Student: The target is a GCN5-related N-acetyltransferase from Cyanophyceae, with this sequence: MMNVRCATVDDVSLILSFIQKKSEFDRNIGAFLGVLRVSEDKIRQTLFGKIPFAYVIFVENSECEIGFALYGFRYSSFVGQPSIWLDDLYVDQDSRSQGAGLILMNCLAEIAVEYDCTHLAWTNGFHSLKSDNLMLC

The starting design is a 69-residue minibinder: MKIYVYDDDDDDDKELEPLELSDFFKMAMEYEKKYGEAVVAFYFIDNRAYIKLSNGTLLSLKQLKKKLQ

Where do they meet?

Tutor: The binder's third strand pairs with the target, Val40, Phe42 and Phe44 forming backbone hydrogen bonds to target Trp122, Leu120 and Thr118. Phe25, on the binder's first helix, lies against a target helix at Leu102, Met105, Asn106 and Ala109, while binder Met1 reaches Glu110 and Val113. Every residue we discuss numbered above 69 is the target's, and the rest are the binder's. All effects on binding are estimated from modeled structures and have not been tested experimentally.

Student: With the starting design as the reference, does Y43T+F44S help or hurt?

Tutor: It is predicted to hurt. On the strand, Thr43 still touches His119 and adds a hydrogen bond to the Thr118 backbone, and Ser44 keeps the backbone pairing. However, Phe42 loses its contact with Trp122. The new bond apparently cannot make up for removing two aromatic rings.

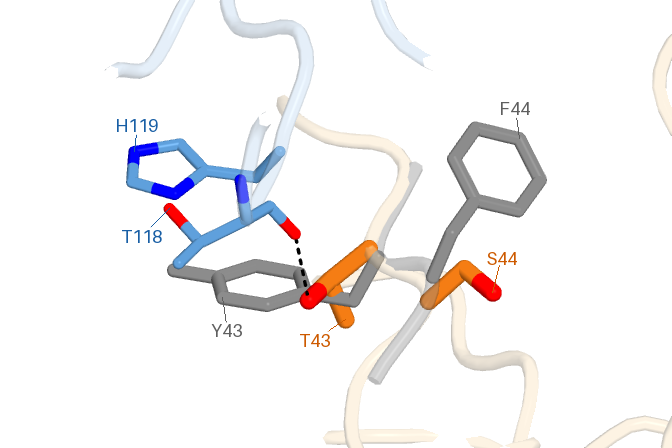
Y43T+F44S beside target Thr118 and His119, with old side chains in gray, new ones in orange and target residues in blue. In every panel, a dashed line is a polar contact in that particular model; some don't hold up in repeat predictions, and the text doesn't count them.

Student: Is F42L+Y43W likely to be harmful to binding?

Tutor: No, a large benefit is predicted, and this variant becomes the reference. Leu42 gives up Met105 but keeps the Trp122 contact and the bond to Leu120. The broader ring of Trp43 covers Thr118 as well as His119, and helix residue Leu21 now meets Ala109, Glu110 and Val113. A smaller residue at 42 may let the helix settle closer, though neither change can be credited alone.

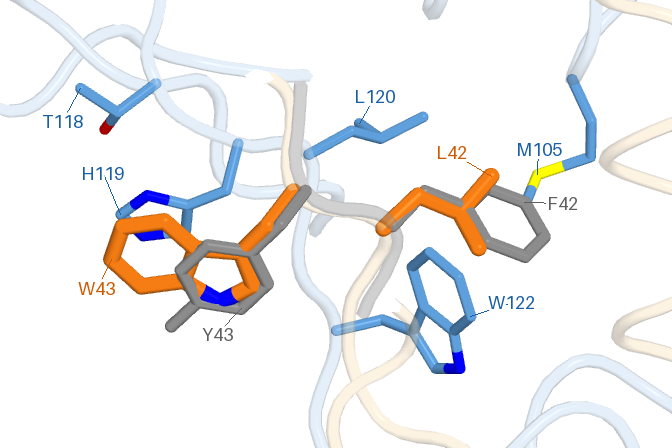
F42L+Y43W with target Met105, Thr118, His119, Leu120 and Trp122.

Student: Does E32A+K33A retain, exceed or fall short of the new reference's binding?

Tutor: It falls short in the prediction. In the reference, Glu32 reaches from the helix to a target loop, hydrogen bonding to His127 and to the backbones of Phe126 and His127. Alanine touches both residues but cannot make those bonds, and Phe25 also loses Asn106 and Ala109. Lys33 has no lasting contact to lose, so the missing glutamate is the likelier cause.

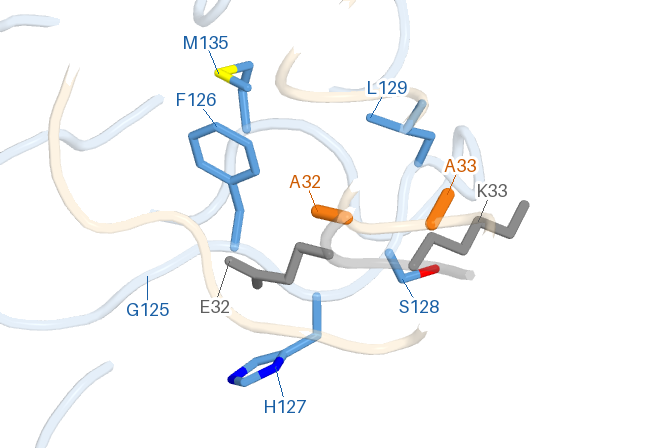
E32A+K33A near target Gly125, Phe126 and His127.

Student: Does V39I+I45R help or hurt?

Tutor: It is expected to hurt. Ile39, in the loop before the strand, keeps its contacts with Trp122 and Phe126 but lacks valine's backbone bond to Gly125. Arg45 loses a faint contact with Val79 and Thr118. Elsewhere, Ile3 and Phe44 gain contacts while Met1 and Leu21 lose some, so the cause is hard to place.

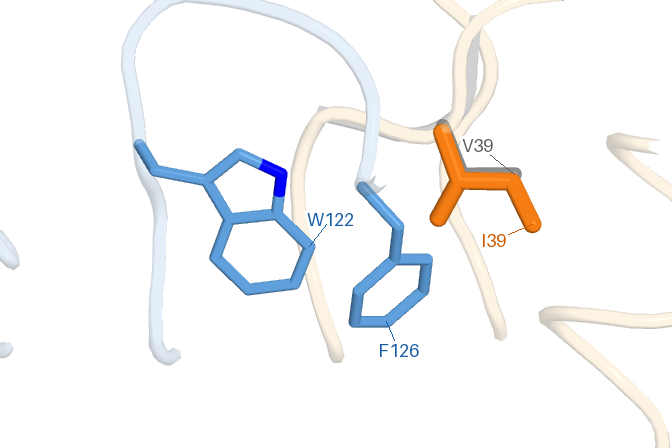
V39I beside target Trp122 and Phe126.

Student: Is S22T+D46N likely to be harmful?

Tutor: No, it is predicted to be neutral, and the reference stays. On the helix, Thr22 only grazes Asn106, to which the Ser22 backbone makes a hydrogen bond. Loop position 46 has no settled partner with either residue.

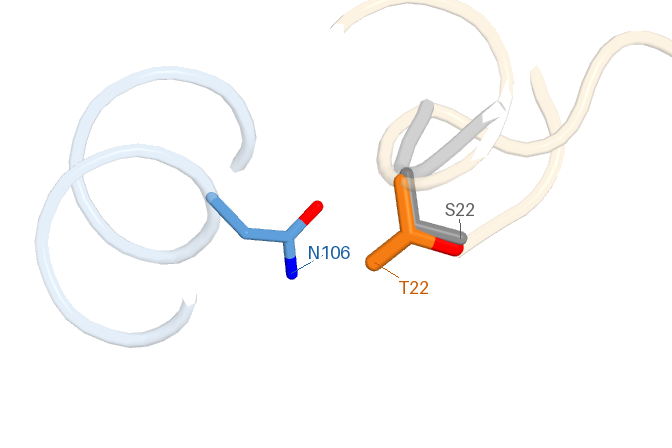
S22T beside target Asn106.

Student: Does F25H+F44I match the reference, exceed it or fall short?

Tutor: Its modeled binding falls short. His25 holds on to Leu102 and Met105 but loses Asn106, Ala109 and Phe126, whereas Ile44 preserves the backbone bond to Thr118. A polar ring may be a poor match for the largely hydrophobic patch around position 25.

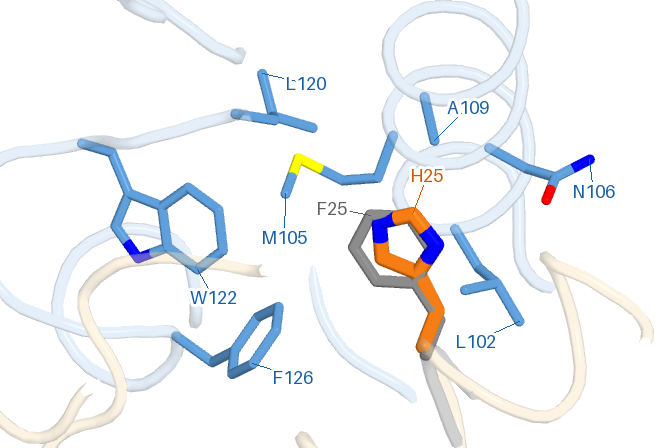
F25H among target Leu102, Met105, Asn106, Ala109 and Phe126.

Student: Does I3G+F25Y help or hurt?

Tutor: It hurts predicted binding badly. Gly3 loses the contact with Val113 and may loosen the binder's first strand. Tyr25 gains a hydrogen bond to the Met105 backbone but leaves Ala109. Leu21 also loses Glu110 and Val113, and Ser22 its bond to Asn106, although Phe44 gains contacts. Making room for the hydroxyl may displace the helix, but either change could be responsible.

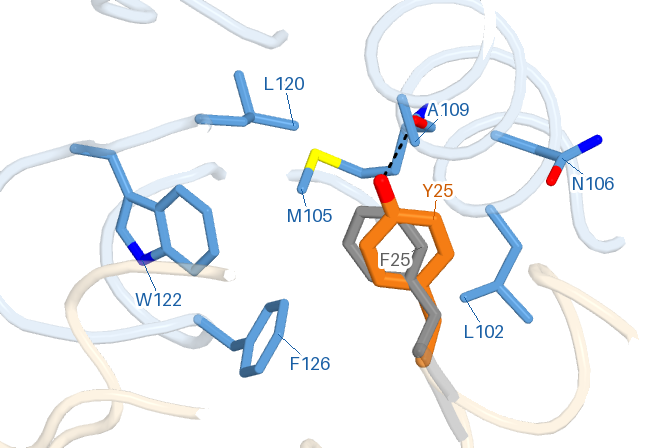
F25Y among target Leu102, Met105, Asn106, Ala109 and Phe126.

Student: Is M29E+V40A likely to be harmful?

Tutor: Yes, it is predicted to be harmful. Met29 on the helix bridges Leu102 and Phe126. Glutamate trades Leu102 for Leu134 and Met135, bonding to the latter's backbone. Ala40 stays paired with Trp122 but no longer touches Asn124, and Leu21 loses Glu110 and Val113. The new contacts seem a poor exchange for the original packing.

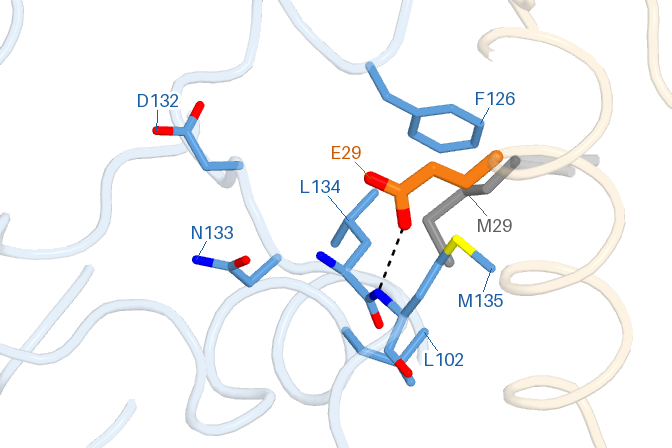
M29E with target Leu102, Phe126, Leu134 and Met135.

Student: Does V39S+F44H retain the reference's binding, exceed it or fall short?

Tutor: It is predicted to fall far short. The variant cannot be placed reliably on the target, so there are no new contacts to interpret. Both changes put more polar residues at the ends of the paired stretch, where Val39 otherwise rests on Phe126, and that may be the trouble.

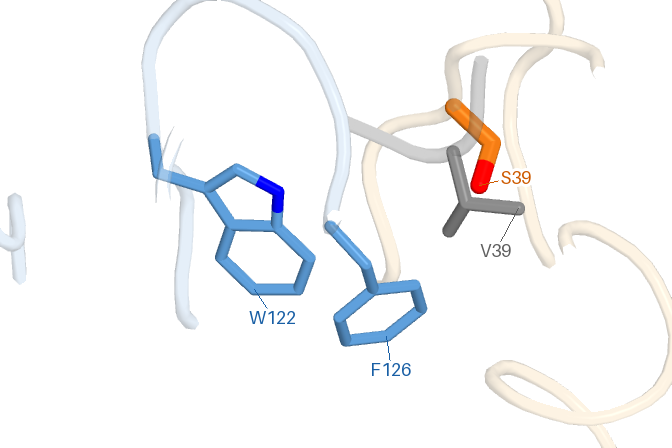
V39S laid onto the reference's pose, beside target Trp122 and Phe126.

Student: Does A38S+W43S help or hurt?

Tutor: It is expected to hurt a great deal. Loop position 38 only brushes the target with either residue. Ser43 bonds to the Thr118 backbone but loses tryptophan's coverage of Thr118 and His119. As with threonine earlier, a small polar residue here appears unable to replace a broad ring, even with an added hydrogen bond.

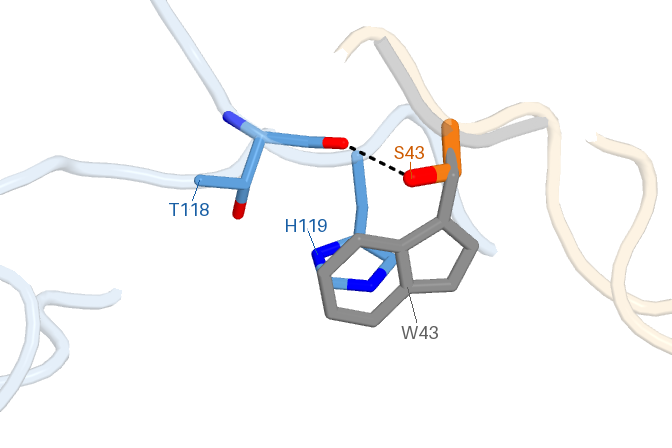
W43S beside target Thr118 and His119.

Student: Is F25R+F44M likely to be harmful?

Tutor: Yes, severely so in the prediction, and no dependable bound arrangement emerges. Arginine would bring a charge among Leu102, Met105 and Phe126, which is plausibly costly, but a contribution from Met44 cannot be excluded.

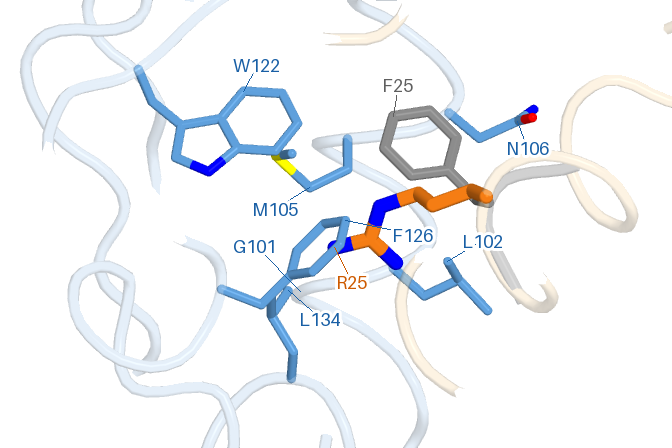
F25R laid onto the reference's pose, near target Leu102, Met105, Asn106, Trp122 and Phe126.

Student: Does F25I+I45E retain, exceed or fall short of the reference's binding?

Tutor: It is predicted to exceed it, and becomes the reference. Ile25 keeps Leu102, Met105 and Asn106 while giving up Ala109 and Phe126, and Glu45 has no stable partner. The Met1 backbone gains a bond to Glu110 and Phe44 reaches Val113, though Trp43 leaves Thr118. Position 25 thus seems to need hydrophobic character more than a ring, although the gain belongs to the pair of changes.

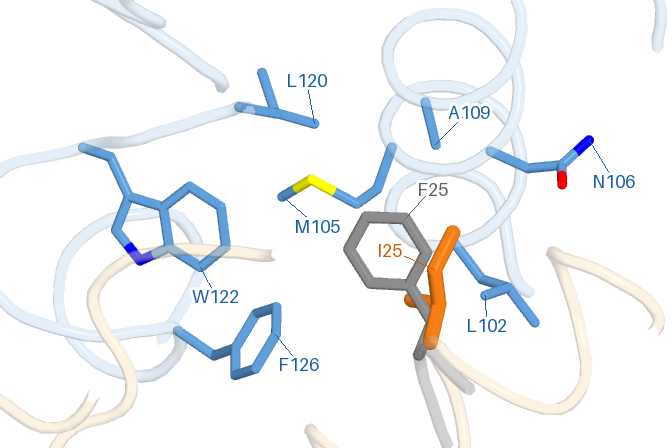
F25I among target Leu102, Met105, Asn106, Ala109 and Phe126.

Student: Against that reference, does V40G+A41M help or hurt?

Tutor: It hurts, according to the prediction. Gly40 keeps the backbone bond to Trp122, Met41 touches His119 as well as Ala121, and Trp43 and Phe44 gain contacts. None of that explains a loss. One possibility is that glycine's flexibility destabilizes the strand.

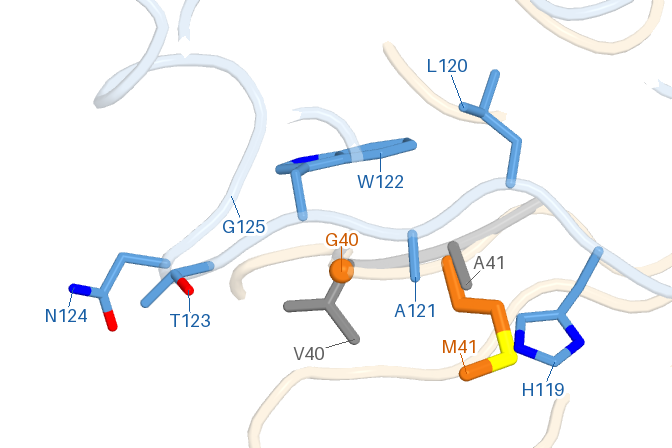
V40G+A41M along target residues His119 to Gly125.

Student: Is S22T+K33E likely to be harmful?

Tutor: No, it is expected to be neutral, and is not carried forward. Thr22 rests against Asn106 in place of the hydrogen bond. Position 33 has no regular contact either way, which may be why reversing its charge is tolerated.

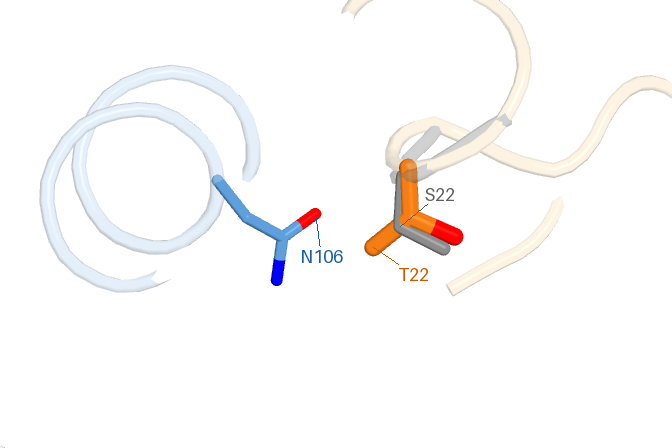
S22T next to target Asn106.

Student: Does L21I+K26R equal the reference, exceed it or fall short?

Tutor: Its computed binding falls short. Ile21 meets the same Ala109, Glu110 and Val113 as leucine, while Arg26 only skims Leu102, which Lys26 lies against. That looser contact, or isoleucine's weaker preference for helices, could matter, but the contacts give no clear answer.

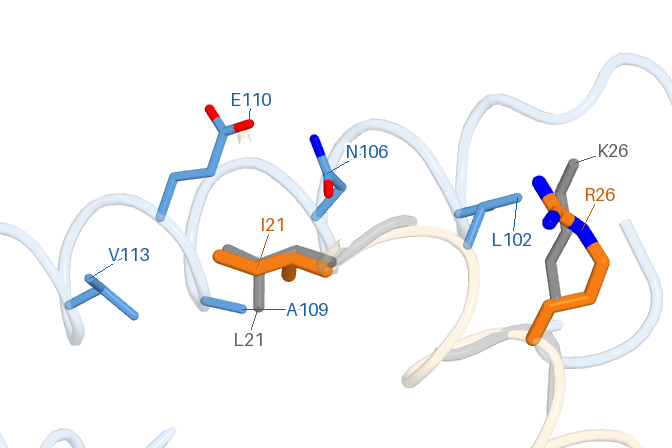
L21I+K26R facing target Leu102, Asn106, Ala109, Glu110 and Val113.

Student: Does M1E+I3A help or hurt?

Tutor: It is predicted to hurt. Glu1 keeps the backbone bond to Glu110, but loses Val113 and brings its negative charge close to that of Glu110. Ala3 still touches Val113 with a smaller side chain. Repulsion and thinner hydrophobic cover are both plausible causes.

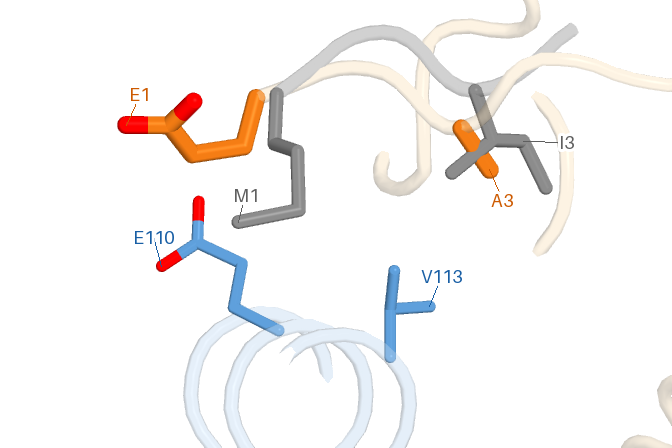
M1E+I3A beside target Glu110 and Val113.

Student: Is D12E+S22T likely to be harmful?

Tutor: No, predicted binding is about the same, so the reference stands. Loop position 12 does not engage the target, while Thr22 touches Leu102 and hydrogen bonds to Asn106. Threonine's contacts differ from variant to variant with little consequence, suggesting that either small hydroxyl residue serves here.

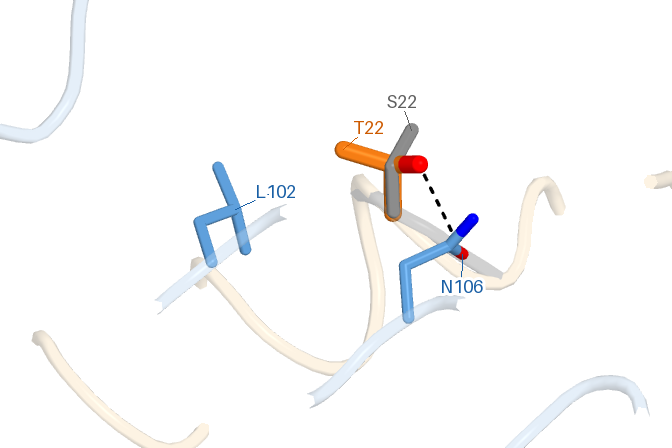
S22T with target Leu102 and Asn106.

Student: Which design is best overall?

Tutor: The one carrying F25I+F42L+Y43W+I45E. Its predicted binding is far better than the starting design's, and its interface is modeled with confidence. Its sequence is: MKIYVYDDDDDDDKELEPLELSDFIKMAMEYEKKYGEAVVALWFEDNRAYIKLSNGTLLSLKQLKKKLQ

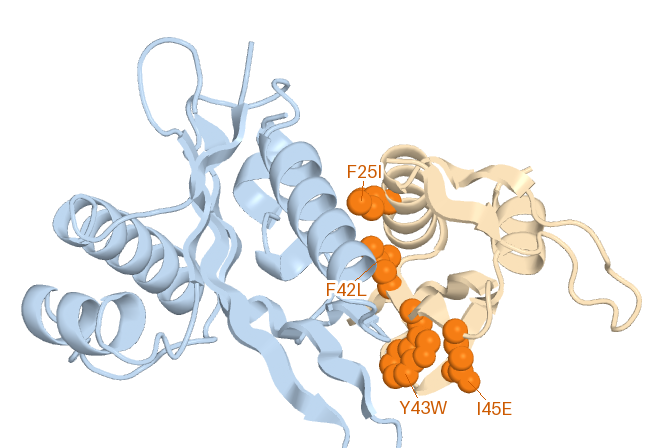
The whole final complex, with the target in pale blue, the binder in pale orange and side chains that differ from the start as orange spheres.

Student: What does this target want from a binder?

Tutor: The predictions favor a strand that pairs through positions 40, 42 and 44 with target Trp122, Leu120 and Thr118. Its preferred side chains are valines at 39 and 40, a small alanine at 41, leucine at 42 against Trp122, a broad aromatic at 43 over His119, and phenylalanine at 44.

They also favor a nonpolar helix face, with Leu21, Ile25 and Met29 covering the target helix from Val113 to Leu102, supported by Lys26. At one edge, Glu32 hydrogen bonds to the loop at Phe126 and His127, and at the other, hydrophobic Met1 and Ile3 cover Val113. Positions 12, 22, 33 and 46 show some latitude.

Because the changes come in pairs, each preference is an inference. With that caution, the predictions argue against polar or charged residues at 25 and 29, small polar residues at 39, 43 and 44, glycine in the strands, removing Glu32, and a negative charge beside target Glu110. An extra hydrogen bond does not appear to repay the loss of good hydrophobic packing.